# Redesigning a minibinder against an adenine-specific DNA methyltransferase

The target is an adenine-specific DNA methyltransferase from the spotted fever group.

Target sequence: MSLEAEMMHKDLLKDYIIVKGSYGANVAALSYDSLLPRYLRITDIDEQVNLINHNAKSINLSDAKSYYLEKGDIVFARTGSVGKTYLHKSNEVIAYASYLIRFRPNQKIILPEYLFLFTQSNEYRIWITKILRSGVQSNINAEEYSNLPILIPPLPEQTIANILRM

Starting binder: MLKELKQELIDGFLEAVYLSRKTKDPEEKKKIKKLFDLAIKIVSAVNSSGNGGSFSSSSLRKLISEFRSAAREVREELKQ

Modelled complex:
């Protein structure tokens, strides 16, 4: 494992994103309204990393404006369930809340599905634990997430991540 | 059971990716390709078995056993 970490240390998440990590909207959630954007909070993501519809909340259009997710965006939880992720792939209009940090992968060199699969791995969990322990902290900020070590294979190998969904 | 299998596939796949970035040895490259092929077959079998597909449970157990063996080989090569 330590040898693998040394071979990976030059590839960091920040080198493979086109929009740096950005915190979400910091406003109170509204009751669900099908005419408004959905307001994604960490509590809306189940343990299978799917959205939970029965607790859906909404956000006003004016408050949502700078916080819309685009297909391929991955959000990371900075607090609460630290390290939990969600990959946005649907046409649903969603703005993300402030306990989430949005990264936008450069899909020309890293597929969002590959990055998402990596965040489901034991290696990722070990890194999360290491950051929290070494910093004596209960949160991981955008800069720390941007320094996530990740090994990026050629795109053909990355496409296997789509197949590994079950 | 499905959750554990998914975790094994994810971790084994990533270990094979690590070896693929490290190795120049054609025999190690064959081991990597074998692991990828087995993972794909397992997912295909799991997806087709939910409604009495043509893929038997004994064949799935054989594929899982072969995948685990391939993953051990990859892991051993990474230690070198």

All structures here are computer models, and all binding effects are predicted from them rather than measured.

## Variant 1

Problem: Is the binder variant Gln7→Glu, Asp11→Leu a gain or a loss for binding?

Solution: A large predicted loss, so the parent sequence (the best design so far) stays. On binder helix 1, Gln7 hydrogen-bonds to target Arg125 and the Gln120 backbone, and Asp11 to the target's Asn122 backbone. Neither replacement holds a steady contact, suggesting that these polar links matter.

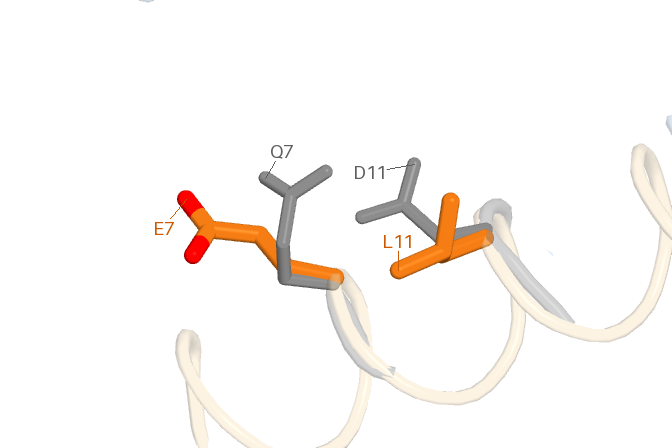
Gln7→Glu and Asp11→Leu, old binder overlaid on the new pose, with old side chains gray and new orange; target residues, elsewhere blue, are too distant to appear. Each close-up shows one of several predicted models, with close polar atoms joined by dashes; a bond that most other predictions lack is treated as absent in the text.

## Variant 2

Problem: Which direction does binding move with Phe13→Met and Leu78→Phe?

Solution: Downward, the prediction says. Binder Phe13 nestles among target Tyr114, Leu117, Ile160 and Leu164, whereas methionine reaches only Ile160. A flexible chain probably fills this hydrophobic patch less well than a ring. Binder Phe78, on helix 3, has no stable target contact but may contribute.

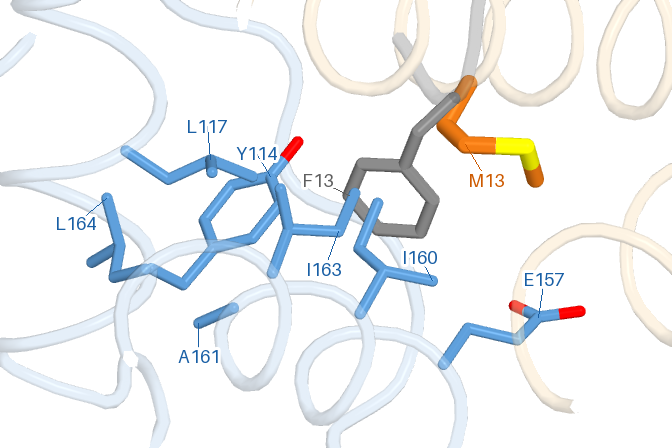
Phe13→Met with target Tyr114, Leu117, Ile160 and Leu164.

## Variant 3

Problem: What is the binding consequence of Leu5→Met and Val43→Tyr?

Solution: Greatly reduced predicted binding. Binder position 5 stays off the target, while Tyr43, on helix 2, keeps valine's target partners Ile163, Leu164 and Met166. Binder Leu9 loses target Met166. Tyrosine may be too bulky, but the contacts hardly explain so large a drop.

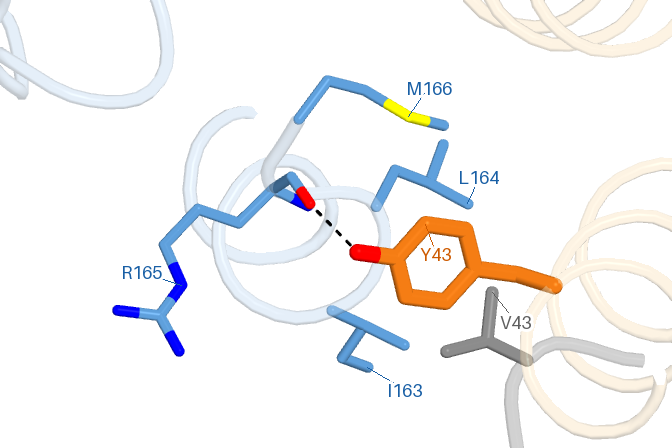
Val43→Tyr with target Ile163, Leu164 and Met166.

## Variant 4

Problem: Are Phe13→Leu, Phe36→Leu and Asn47→Leu worth making?

Solution: Probably not; binding is predicted to fall sharply, and the binder cannot be placed reliably. In the parent sequence, Phe13 fills the hydrophobic patch, Phe36 rests against target Glu157 and Ile160, and Asn47 lacks a steady partner. Shrinking both rings plausibly leaves gaps.

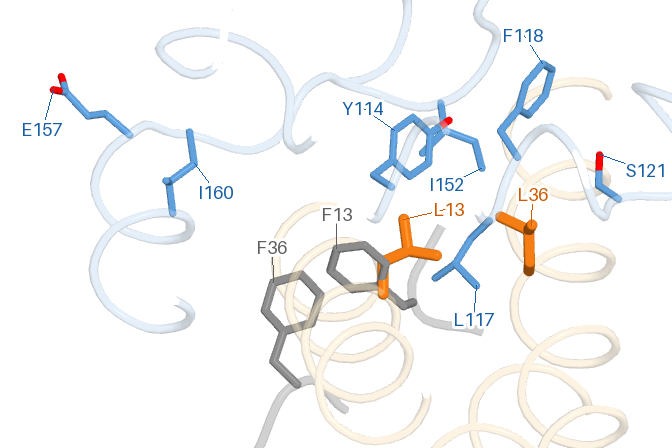
Phe13→Leu and Phe36→Leu with target Tyr114, Leu117, Glu157 and Ile160.

## Variant 5

Problem: Would you call Gln7→Leu, Glu15→Asp and Ala39→Gly a gain or a loss?

Solution: A large computed loss. Binder Leu7 touches target Arg125 but cannot make glutamine's hydrogen bonds. Binder position 15 stays out of contact, while Gly39 gives up a faint touch on target Leu164 and may loosen helix 2.

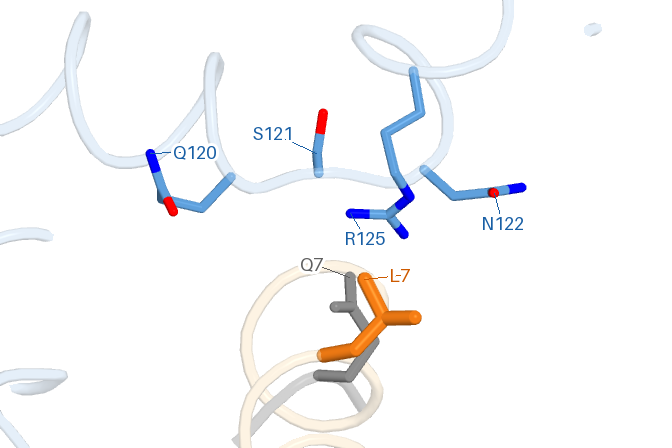
Gln7→Leu with target Gln120, Asn122 and Arg125.

## Variant 6

Problem: Which way does binding go with Gln7→His, Leu9→Gly and Phe13→Lys?

Solution: Steeply downward in the prediction, with no trustworthy arrangement to inspect. Likely costs include putting a charge in the hydrophobic patch, losing glutamine's hydrogen bonds, and removing the leucine that meets target Met166.

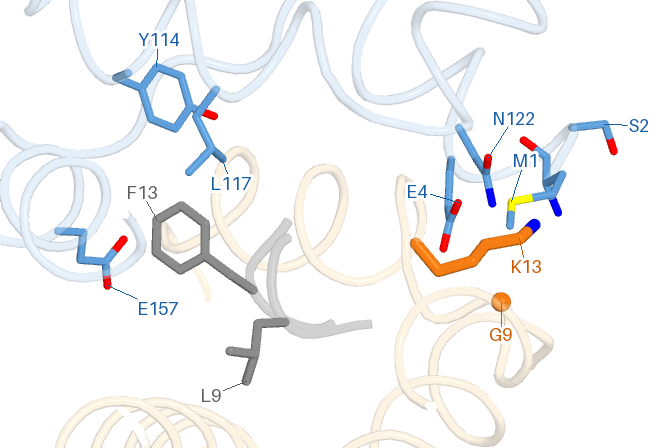
Phe13→Lys and Leu9→Gly, overlaid on the parent's pose, with target Tyr114, Leu117 and Glu157.

## Variant 7

Problem: How would you summarise the effect of Leu2→Tyr, Gln7→Arg and Leu9→Pro?

Solution: Much weaker predicted binding, and an uncertain placement. Both original leucines lean on target Met166. Proline probably disrupts binder helix 1, and arginine could repel target Arg125.

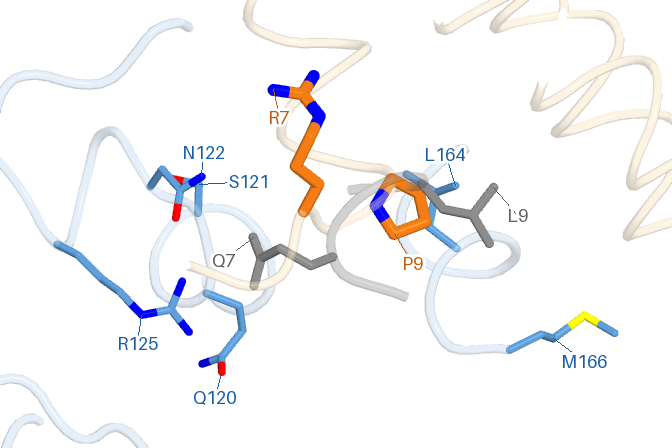
Gln7→Arg and Leu9→Pro with target Arg125, Leu164 and Met166.

## Variant 8

Problem: Consider Leu2→Val, Gln7→Arg and Leu9→Met. Worth it?

Solution: Probably not; a steep fall is predicted even without proline. Binder Arg7 brings its positive charge close to target Arg125, suggesting repulsion. The binder also loses target Met166 at position 2, and its Met9 meets target Leu164 instead, so blame may be shared.

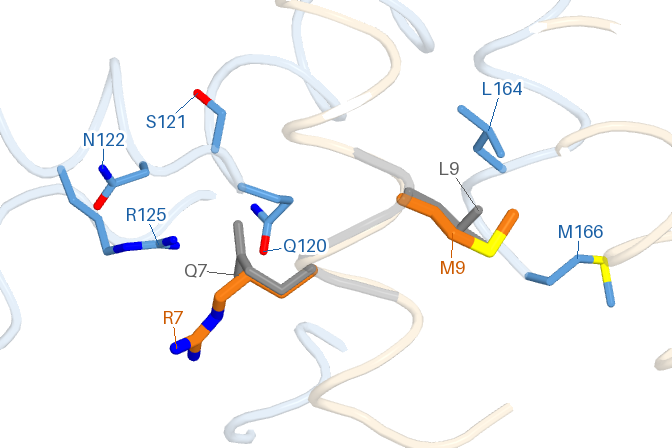
Gln7→Arg and Leu9→Met with target Arg125, Leu164 and Met166.

## Variant 9

Problem: In your view, is Glu15→Asp with Arg21→Ala a gain or a loss?

Solution: A predicted gain, and both replacements enter the parent sequence. Late in binder helix 1, Ala21 still touches target Leu151 but gives up arginine's salt bridge to target Asp11 and hydrogen bond to the target's Ile152 backbone. Binder position 15 has no steady contact either way. The contacts do not explain the improvement.

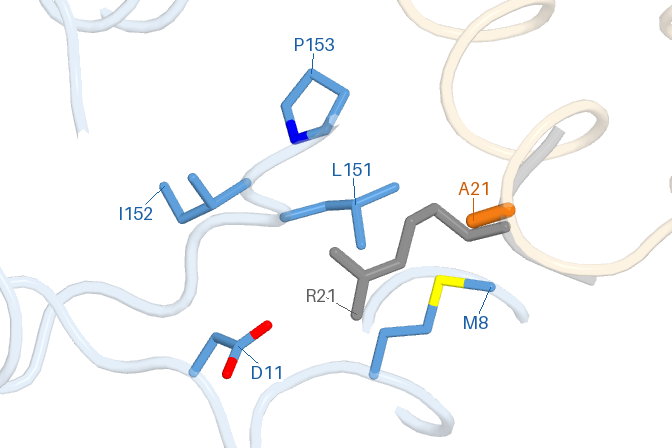
Arg21→Ala with target Asp11, Leu151 and Ile152.

## Variant 10

Problem: Where does binding move with Leu14→Phe, Phe36→Tyr and Val43→Thr?

Solution: Upward, by prediction; all three join the parent sequence. Binder Phe14 keeps target Tyr114, Leu117 and Phe118 and adds Ser121. Binder Tyr36 preserves the ring's packing while hydrogen-bonding to target Glu157. Threonine, shaped like valine, retains target Leu164 and Met166, and binder Asn47 now bonds to the target's Arg165 backbone. Fuller packing and added hydrogen bonds plausibly help, though no replacement is tested alone.

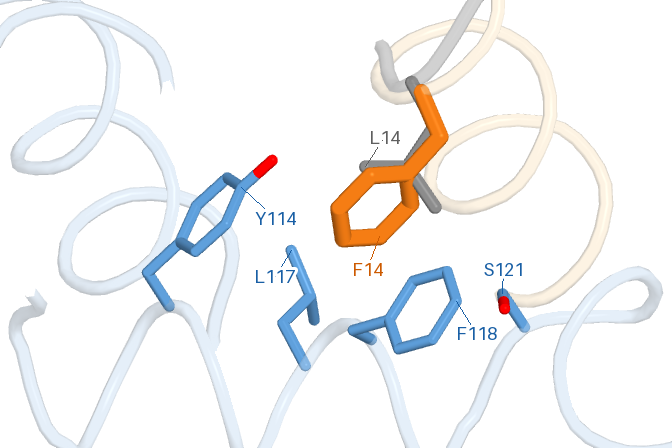
Leu14→Phe with target Tyr114, Leu117, Phe118 and Ser121.

## Variant 11

Problem: What do Ala21→Tyr, Ser49→Met and Gly52→Ser mean for binding?

Solution: Essentially unaltered predicted binding, so the parent sequence stays. Binder Tyr21 reaches target Pro153 as well as Leu151, while binder positions 49 and 52 remain unengaged. Gains and losses near the target's C-terminus may offset each other.

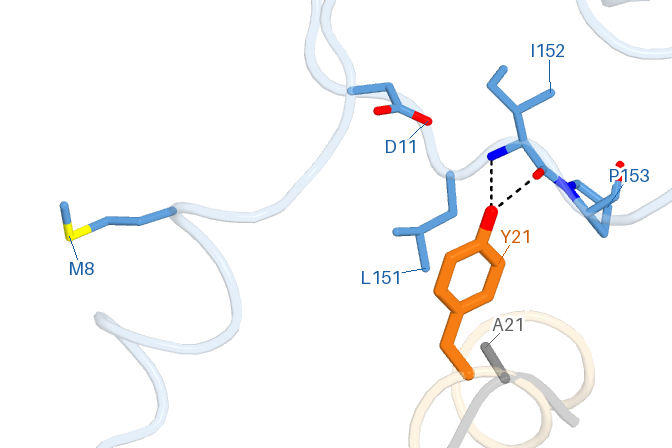
Ala21→Tyr with target Leu151 and Pro153.

## Variant 12

Problem: Are Lys24→Asp and Glu28→Ala worthwhile?

Solution: Not for binding; little change is expected. These binder positions, in a loop and helix 2 respectively, have no lasting target contact before or after, which probably makes their charges unimportant.

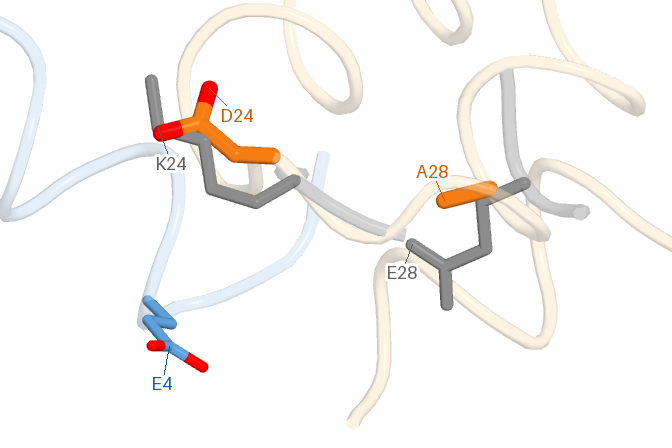
Lys24→Asp and Glu28→Ala with target Glu4.

## Variant 13

Problem: Is Ala21→Asn with Lys22→Tyr a gain or a loss?

Solution: Seemingly neither; the prediction is a wash. Asparagine touches target Leu151 just as alanine does, and binder position 22 stays off the interface. Position 21 appears fairly tolerant.

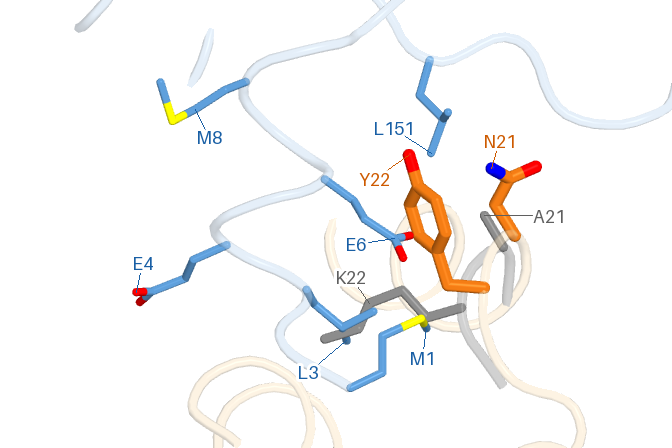
Ala21→Asn and Lys22→Tyr with target Glu4, Met8 and Leu151.

## Variant 14

Problem: Which direction does binding take with Ser20→Arg, Glu28→Ala and Ser44→Arg?

Solution: Predicted binding stays about flat. Binder Arg20 trades serine's hydrogen bond to target Glu157 for a salt bridge, but binder Tyr36 loses its own bond to that glutamate, perhaps cancelling any benefit. Binder Arg44 only grazes target Ile163, and position 28 remains unengaged.

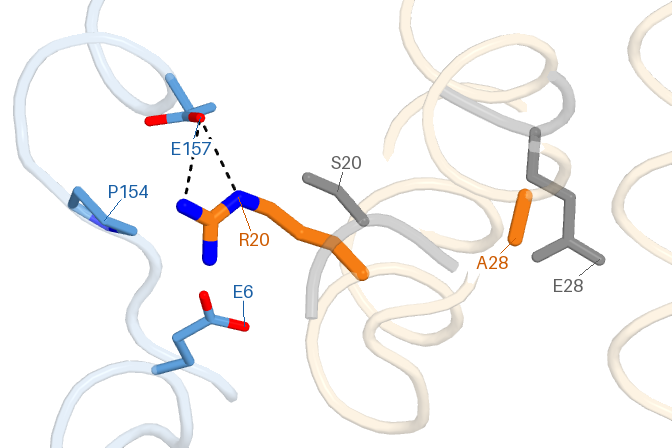
Ser20→Arg and Glu28→Ala with target Glu6, Pro154 and Glu157.

## Variant 15

Problem: What is the net effect of Asp11→Glu, Phe14→Pro and Tyr36→Glu?

Solution: Greatly reduced predicted binding, with no dependable model of the complex. Proline removes a well-packed ring and probably distorts binder helix 1. Binder Glu36 may repel target Glu157, and lengthening binder Asp11 could disturb its bond to target Asn122.

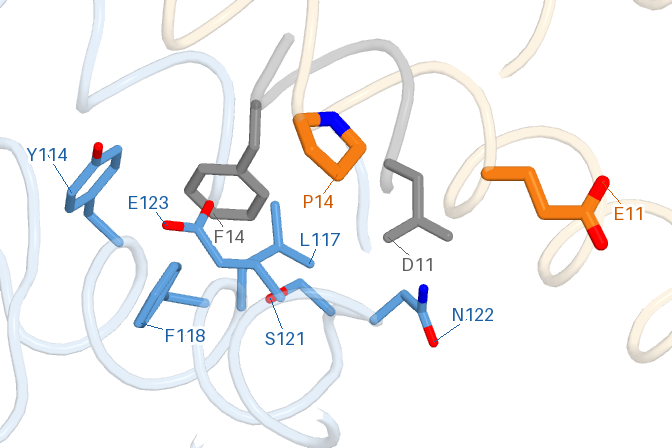
Phe14→Pro and Asp11→Glu, overlaid on the parent's pose, with target Tyr114, Phe118 and Asn122.

## Variant 16

Problem: Would Leu2→Asn, Val17→Arg and Ser20→Pro be worth adopting?

Solution: Probably not; binding is predicted to drop heavily. Binder Arg17 keeps target Leu151 and Pro153 and gains a salt bridge to target Glu157, but proline forfeits serine's hydrogen bond and may bend the helix. The binder shifts: its positions 2, 6 and 9 leave target Met166, and its Gln7 releases target Arg125.

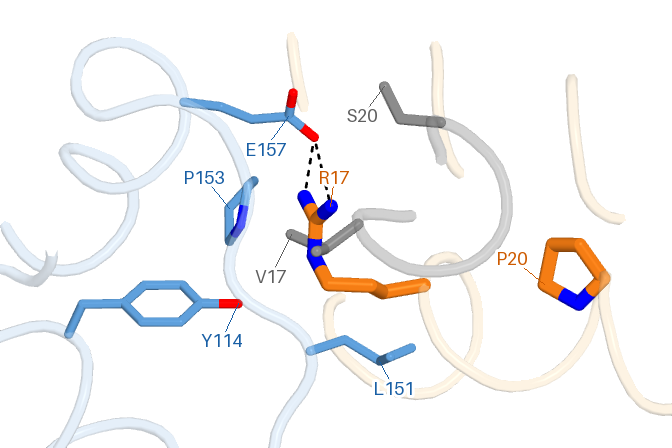
Val17→Arg and Ser20→Pro with target Leu151, Pro153 and Glu157.

## What this target wants

The best design is variant 10, carrying Leu14→Phe, Glu15→Asp, Arg21→Ala, Phe36→Tyr and Val43→Thr. It is predicted to bind better than the starting binder, through a confidently modelled interface.

Final binder: MLKELKQELIDGFFDAVYLSAKTKDPEEKKKIKKLYDLAIKITSAVNSSGNGGSFSSSSLRKLISEFRSAAREVREELKQ

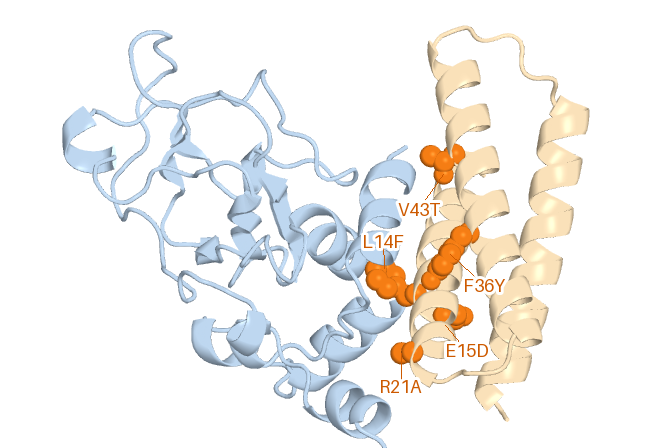
The final complex, target pale blue and binder pale orange, with side chains that differ from the start as orange spheres.

The predictions favor aromatic rings at binder positions 13 and 14, covering the hydrophobic patch around target Tyr114 and Leu117. Around them, they favor hydrogen bonds from binder Gln7 and Asp11 to target Gln120, Asn122 and Arg125, and from binder Ser20 and Tyr36 to target Glu157. Leucines at binder positions 2 and 9 and a compact residue at 43 appear to suit target Met166.

Since replacements come in groups, these preferences are inferences. The predictions argue against proline in helix 1, leucine or charged residues at 7, losing the rings at 13 or 36, and bulk at 43. An extra salt bridge does not guarantee better predicted binding.